An arginine on one of the helices of the target, a DUF3717 domain-containing protein, met the starting antibody through a salt bridge, a hydrogen bond and packing against aromatic rings. Around it lay a largely hydrophobic helical surface and a leucine-rich loop.

The target sequence was: MNQPDSSAPVPPDAVSIAEIEAAINVWRNRSPAPTGPDELLVLCAEARVLADVYGVMIVSCSTSVPRSSLTATQAAALLGART

The starting antibody Fv was: VH: QVQLQESGPGLVKPSQTLSLTCSFSGFSLSTTDMGVGWIRQPSGKGLEWLAHILWDDDKSYNPSLKSRLTISKDTSKNQVSLKITSVTAADTAVYFCAHLNEDIMAFDYWGQGTLVTVSS VL: DIQMTQSTSSLSASVGDRVTITCRASQSILFFLNWYQQKPGKAVKLLIYYTDTSFSGVPSRFSGSGSGTDYTLTISSLQQEDFATYFCQQTLTSALTFGQGTKLEIK

A model of the two together, with the target as the first chain:
């Protein structure tokens, strides 16, 4: 059961900037630490696709986006962060 | 090993077009998630990103300079070019090209830079 | 656009010192922050990407940290070869921006 976040005054069909930020933090925290000095860690794909949403929101000064505006990959990344 | 080398005219007169070429080895722009960017540095000042171009020909430009910039690539020659129109003394700088690694969202390898002076 | 501010333009320290260089973003950049080293006469080097991940071949004395708008690069025991200018860079938005740089001088 996901813990609902009711701190954002956002319609049920929209995703708040706070929800996107929280999801990015979840994916970052799931990423393994480097295991050696020569290991190049690729950034988590889920964090990268959600960063695209967040970056556009910052530039446009938007506090939410419609859930329908997310790509399938972005929507899956957001859902996966809640599990 | 990834290597990049800038070439440019050295000296350009005001109002002319500055043309720069980045020649590189150790990677190809046929490889997914790879790109090349241009960054400049006026003497004694900070770094300013100008533009970058990706393997799929997606292009991004510094918004404050966008009307004057054109970036292009020639994948078969392992070259990326940048043109800056209508140059002024403010365009005097060292110009770097750098490999953009989208997997880590960073410029991981840089050329040594080439000085371009805009002077009458 | 997101402005990146390095409040200290020049910093002096001795070999063996612990040095911290700070970088502040005008808005949250959610760990999408890199650190670069520039030495006179040499190519710019990537040190740290994604706030705290060391690039290949970077000495372990270099570490990054931060969150939100506030980020730091730490050199745990300063060496003679660490004389350089250090730049932060945000990579969250398409209009990439660098801090103005912090020049580290060795006493």
């Amino acid at each position: 059961m996901n813990q609902p976040d009711s701190s954002a005054p956002v319609p049920p069909d929209a995703v708040s900037i706070a929800e996107i930020e929280a999801a990015i933090n979840v994916w970052r925290n799931r990423s393994p630490a480097p295991t050696g000095p020569d290991e190049l860690l690729v950034l988590c794909a889920e964090a990268r696709v959600l960063a695209d949403v967040y970056g556009v929101m910052i530039v446009s000064c938007s506090t939410s986006v419609p859930r329908s505006s997310l790509t399938a990959t972005q929507a899956a990344a957001l859902l996966g962060a809640r599990t | 090993q990834v290597q990049l080398q800038e070439s440019g005219p050295g000296l350009v007169k005001p109002s002319q077009t500055l043309s720069l070429t980045c020649s590189f080895s150790g990677f190809s722009l046929s490889t997914t998630d790879m790109g090349v960017g241009w960054i400049r540095q006026p003497s004694g000042k900070g770094l300013e990103w100008l533009a970058h171009i990706l393997w799929d020909d997606d292009k991004s430009y510094n918004p404050s300079l966008k009307s004057r910039l054109t970036i292009s690539k020639d994948t078969s020659k392992n070259q990326v070019s940048l043109k800056i129109t209508s140059v002024t003394a403010a365009d005097t700088a060292v110009y770097f090209c750098a490999h953009l690694n989208e997997d880590i969202m960073a410029f991981d390898y840089w050329g040594q830079g080439t000085l371009v002076t805009v002077s009458s | 656009d997101i402005q990146m501010t390095q409040s200290t333009s020049s910093l002096s320290a001795s070999v063996g010192d612990r040095v911290t260089i700070t970088c502040r973003a005008s808005q949250s950049i959610l760990f999408f922050l890199n650190w670069y080293q520039q030495k006179p006469g040499k190519a710019v080097k990537l040190l740290i990407y994604y706030t705290d991940t060391s690039f290949s071949g970077v000495p372990s004395r270099f570490s990054g940290s931060g969150s939100g708008t506030d980020y730091t690069l730490t050199i745990s025991s300063l060496q003679q070869e660490d004389f350089a200018t250090y730049f932060c860079q945000q990579t969250l938005t398409s209009a990439l921006t660098f801090g103005q740089g912090t020049k580290l001088e060795i006493k």

Positions are numbered sequentially along each chain, not by an antibody convention. All structures were modelled, and the effects on binding were computed from them rather than measured.

That arginine, target R28, was engaged by light-chain F31, Y50 and D52. Elsewhere, CDR-H3 reached target L43 and R48, while CDR-L3 covered the helical surface from A51 to V59. Each step was made from, and compared with, the parent sequence, meaning the best design up to that point.

Step 1 combined heavy-chain I104L with light-chain Q27F/L30Y/Y50F, and the variant was expected to be a weaker binder. In the parent, these positions touched target L40, L43, I58, E21, Y54 and R28. The variant could not be placed reliably on the target, so no single replacement could be blamed.

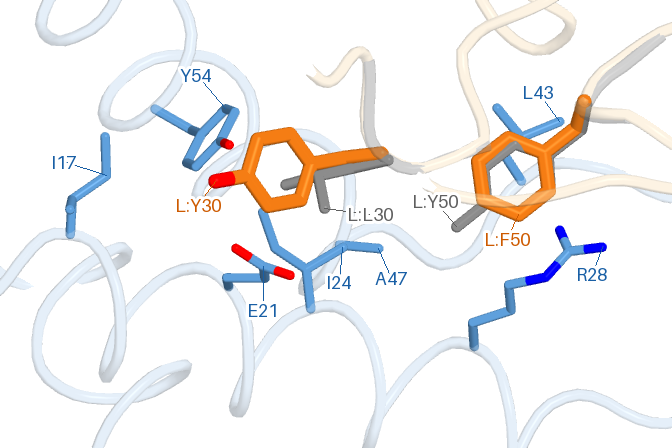
Light-chain L30Y/Y50F is overlaid on the parent's pose near target E21, R28 and Y54, with old side chains gray, new ones orange and target residues blue. Dashes in these pictures mark polar contacts in a single prediction; the text counts only contacts that most of the models share.

In step 2, heavy-chain N101L/M105D with light-chain S28N/T93Q left predicted binding about the same. Heavy-chain D105 formed a salt bridge with target R48, where methionine had packed, but heavy-chain E102 lost its backbone hydrogen bond to that arginine, and light-chain position 93 lost contact with target G55. Gains and losses may have cancelled, and the parent was kept.

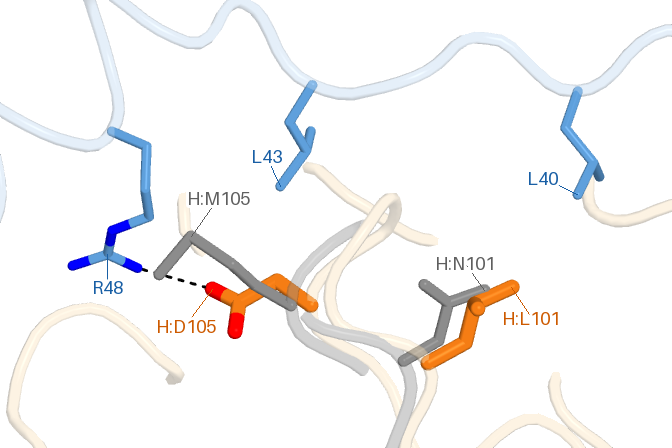
Heavy-chain N101L/M105D is shown with target L40, L43 and R48.

Step 3 introduced heavy-chain S60Y/D103G/A106S and light-chain T93I, giving what was expected to be a stronger binder. Heavy-chain G103 gave up the aspartate's salt bridge to target R48 and its packing against V42, yet kept the backbone hydrogen bond with L43. Heavy-chain positions 60 and 106 made no lasting contact, and light-chain I93 covered the same residues as threonine. In CDR-L1, S28 gained a hydrogen bond to target Y54, while L30 and F31 reached target I24. Glycine's flexibility may have let the interface settle, although it was not tested alone. All four replacements were carried forward.

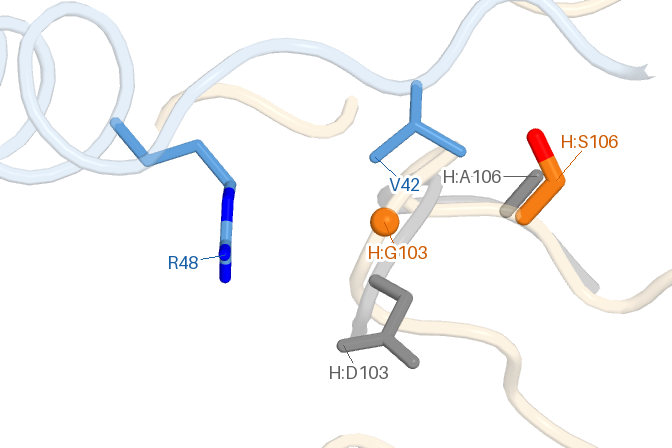
Heavy-chain D103G/A106S is shown with target V42 and R48.

With heavy-chain M34V/G103D and light-chain F32L/I93G, step 4 was expected to yield a much weaker binder. Light-chain F32 had rested against target L43 and A51, and I93 against target G55 and V59. Shrinking both could have removed hydrophobic contact, but no dependable model of the complex emerged to confirm this.

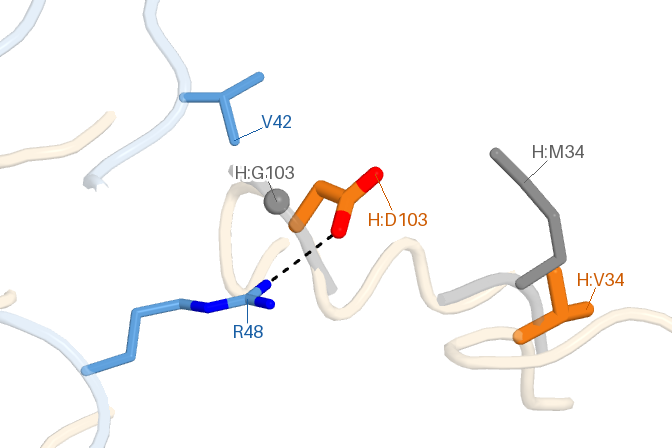
Heavy-chain M34V/G103D appears with target V42 and R48.

Step 5 made the single replacement light-chain F31M, and a much weaker binder was predicted. The CDR-L1 phenylalanine had lain against target I24, R28 and L43. Methionine's contacts remained uncertain, but a flexible hydrophobic chain was apparently a poor substitute for a flat ring.

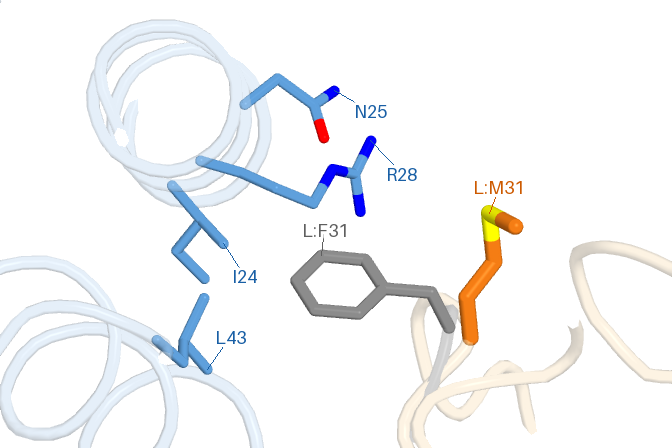
Light-chain F31M is shown among target I24, N25, R28 and L43.

Step 6 paired heavy-chain G103P with light-chain L30F/Y50R/S56P, which was expected to make a far weaker binder. No trustworthy arrangement was found. Proline lacks both a backbone amide hydrogen and a hydroxyl, so it could have broken the hydrogen bonds from heavy-chain G103 to target L43 and from light-chain S56 to target D38. The other replacements may have mattered as much.

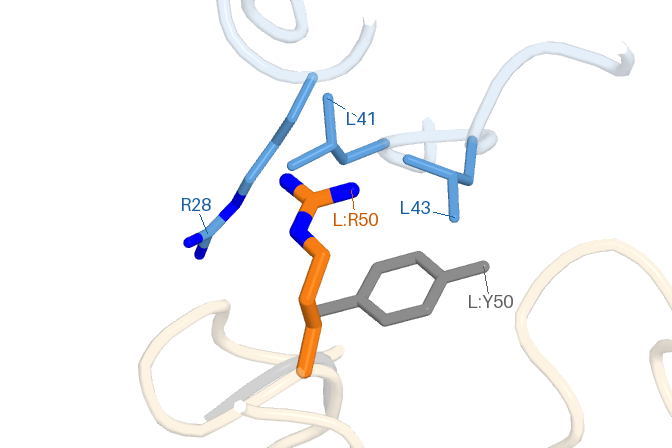
Light-chain Y50R is overlaid on the parent's pose beside target R28, L41 and L43.

Light-chain Y49W, in step 7's successor, is described after the following combination: heavy-chain G103L/M105P with light-chain F32L/I93T, which as step 7 was expected to be a much weaker binder. Its contacts could not be established. Replacing glycine and adding proline probably restricted CDR-H3 where its backbone met target L43, while CDR-L1 again lost an aromatic ring.

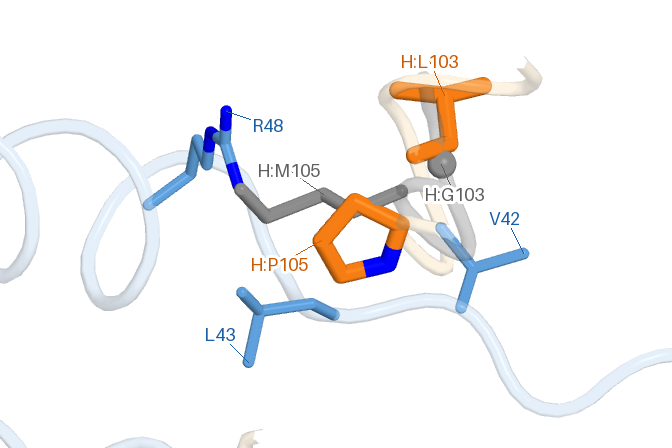
Heavy-chain G103L/M105P is shown with target V42, L43 and R48.

For step 8, light-chain Y49W, the expectation was a far weaker binder. This framework tyrosine had packed against target L41 and hydrogen-bonded to its backbone. The variant had no reliable placement, but tryptophan is bulkier and lacks the hydroxyl, so it plausibly fitted the target loop less well.

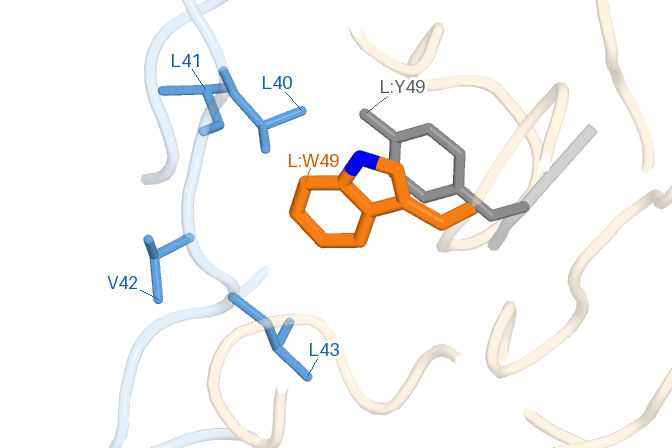
Light-chain Y49W appears beside target L40, L41, V42 and L43.

Step 9 tried light-chain L30H, which was expected to be a weaker binder. Histidine kept leucine's packing against target E21, I24 and Y54 and added hydrogen bonds to N25 and the E21 backbone, while neighbouring light-chain F31 lost target L43. Burying a polar group means stripping away its water, a cost the new bonds may not have repaid.

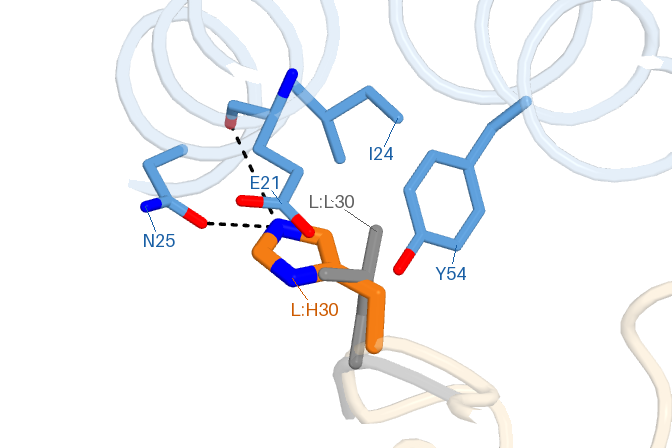
Light-chain L30H is shown with target E21, I24, N25 and Y54.

In step 10, light-chain Y50R on its own was predicted to give a much weaker binder. The CDR-L2 tyrosine had touched target L43 and made a backbone hydrogen bond with R28. The new contacts were unresolved, but losing the ring and placing a positive charge near target R28 were both likely penalties. This replacement could have been enough to explain step 6.

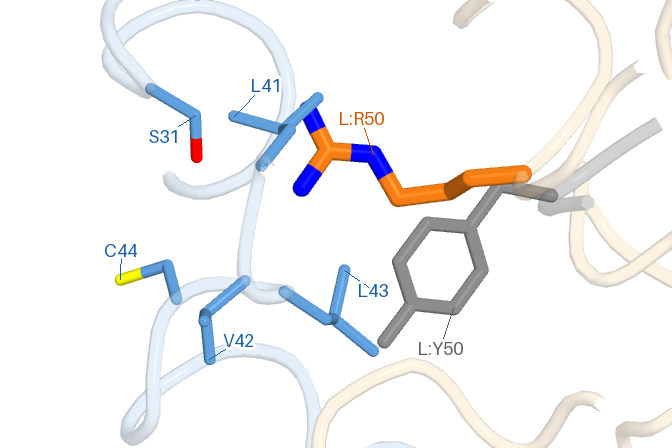
Light-chain Y50R appears with target S31, L41, V42, L43 and C44.

Step 11, light-chain T51E, was expected to produce a stronger binder. Threonine had made no persistent contact, and glutamate only grazed target R28, while light-chain Y50 gained packing against target L41. Attraction to the arginine was a reasonable explanation, though such slight contact did not establish it. E51 joined the parent sequence.

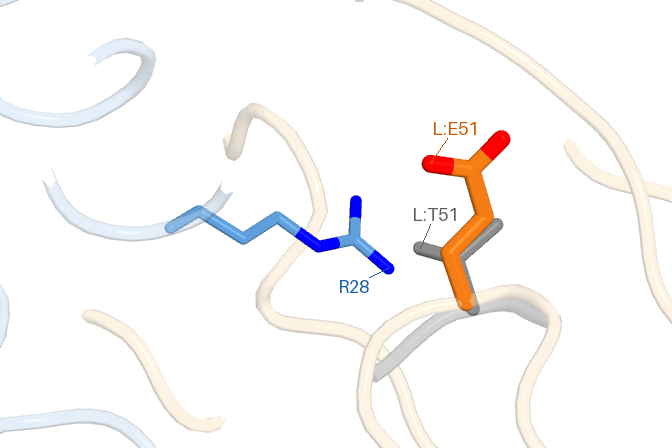
Light-chain T51E is shown beside target R28.

Step 12 brought together heavy-chain L100G/G103D/S106A and light-chain F32L, and a weaker binder was expected. Heavy-chain D103 recovered target V42 and the R48 salt bridge but lacked the backbone bond to L43. Light-chain L32 merely brushed target A51, where phenylalanine had covered I24, L43 and A51. These losses may have outweighed even a new salt bridge from light-chain E51 to target R28.

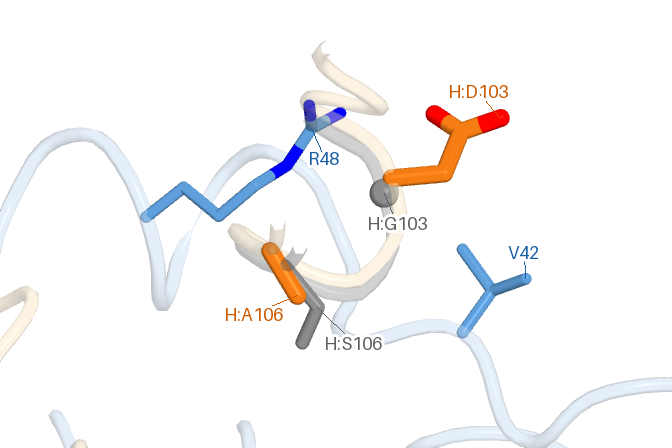
Heavy-chain G103D/S106A appears with target V42 and R48.

The light-chain F31Y variant of step 13 was expected to be a weaker binder. Tyrosine stayed against target I24 and R28 but lost L43, and light-chain L30 lost target Y54. The added hydroxyl may have nudged CDR-L1 out of a close fit.

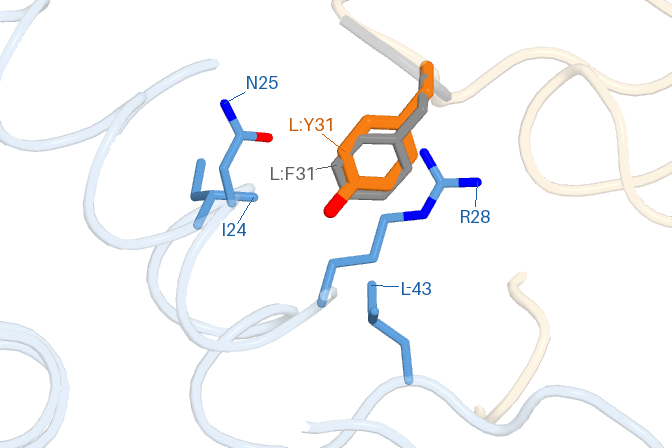
Light-chain F31Y is shown among target I24, N25, R28 and L43.

Step 14, light-chain F31D, was expected to give a far weaker binder. Aspartate lost target I24 and L43 and scarcely reached R28, and the salt bridge from light-chain D52 to that arginine disappeared. Together with methionine and tyrosine, this suggested that the position needed a nonpolar ring more than a complementary charge.

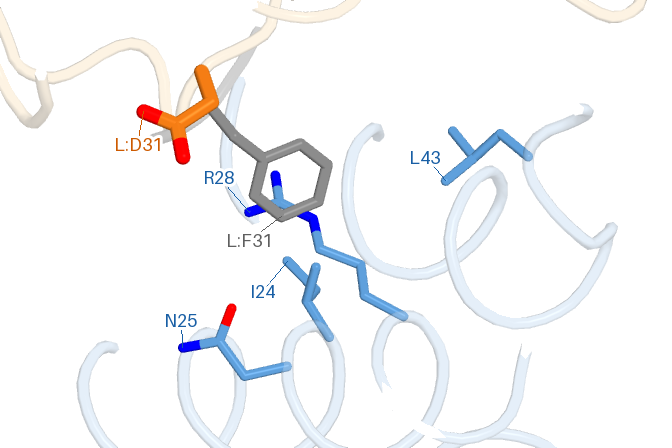
Light-chain F31D appears among target I24, N25, R28 and L43.

In step 15, the reversion light-chain I93T was expected to bind about as well as the parent, which retained isoleucine. Both branched side chains lay against target G55 and V59. The gain in step 3 therefore probably came from its heavy-chain replacements.

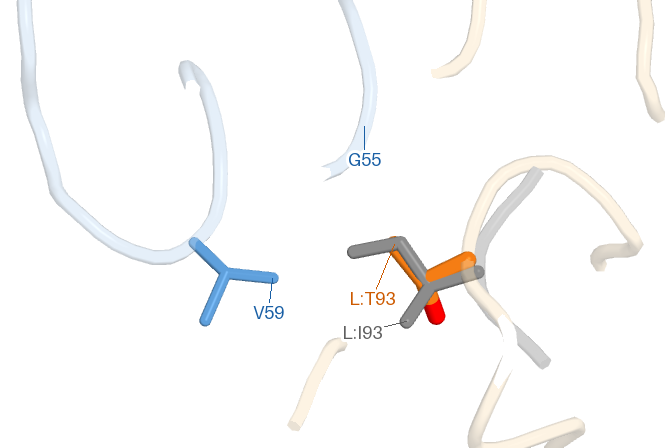
Light-chain I93T is shown with target G55 and V59.

Step 16 introduced light-chain S28Q, and the variant was expected to be a stronger binder. Glutamine preserved serine's hydrogen bond to target Y54 and also packed against that residue, probably thanks to its longer side chain. Heavy-chain M105 gained packing against target R48 as well. The replacement was kept.

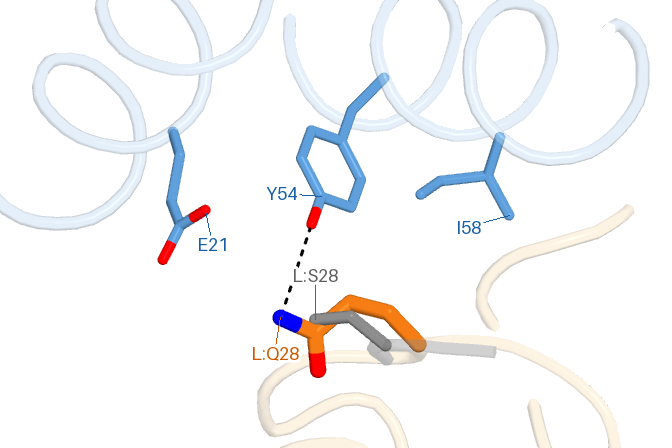
Light-chain S28Q appears with target E21, Y54 and I58.

The best design overall carried heavy-chain S60Y/D103G/A106S and light-chain S28Q/T51E/T93I. It was expected to be a much stronger binder than the starting antibody, with moderate confidence in its modelled interface.

Its sequence was: VH: QVQLQESGPGLVKPSQTLSLTCSFSGFSLSTTDMGVGWIRQPSGKGLEWLAHILWDDDKYYNPSLKSRLTISKDTSKNQVSLKITSVTAADTAVYFCAHLNEGIMSFDYWGQGTLVTVSS VL: DIQMTQSTSSLSASVGDRVTITCRASQQILFFLNWYQQKPGKAVKLLIYYEDTSFSGVPSRFSGSGSGTDYTLTISSLQQEDFATYFCQQTLISALTFGQGTKLEIK

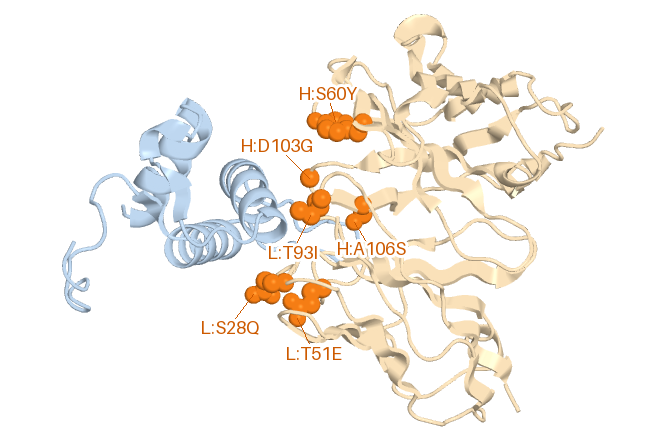
The whole final complex is shown with the target pale blue, the antibody pale orange and side chains that differ from the start as orange spheres.

For this target, the predictions favored an interface carried largely by light-chain aromatics: phenylalanine at 31 against target I24, R28 and L43, and tyrosines at 49 and 50 along the target loop. Around them, the light chain did best with nonpolar leucine at 30, glutamine at 28 against target Y54, and an acidic residue at 51 beside D52, near target R28. Light-chain position 93 accepted either isoleucine or threonine. Light-chain F32 and a flexible heavy-chain G103, bonded to the backbone of target L43, also appeared favorable, although neither was changed alone. The predictions argued against a positive charge at light-chain 50, extra bulk at 49, and trading close hydrophobic packing for additional hydrogen bonds or salt bridges.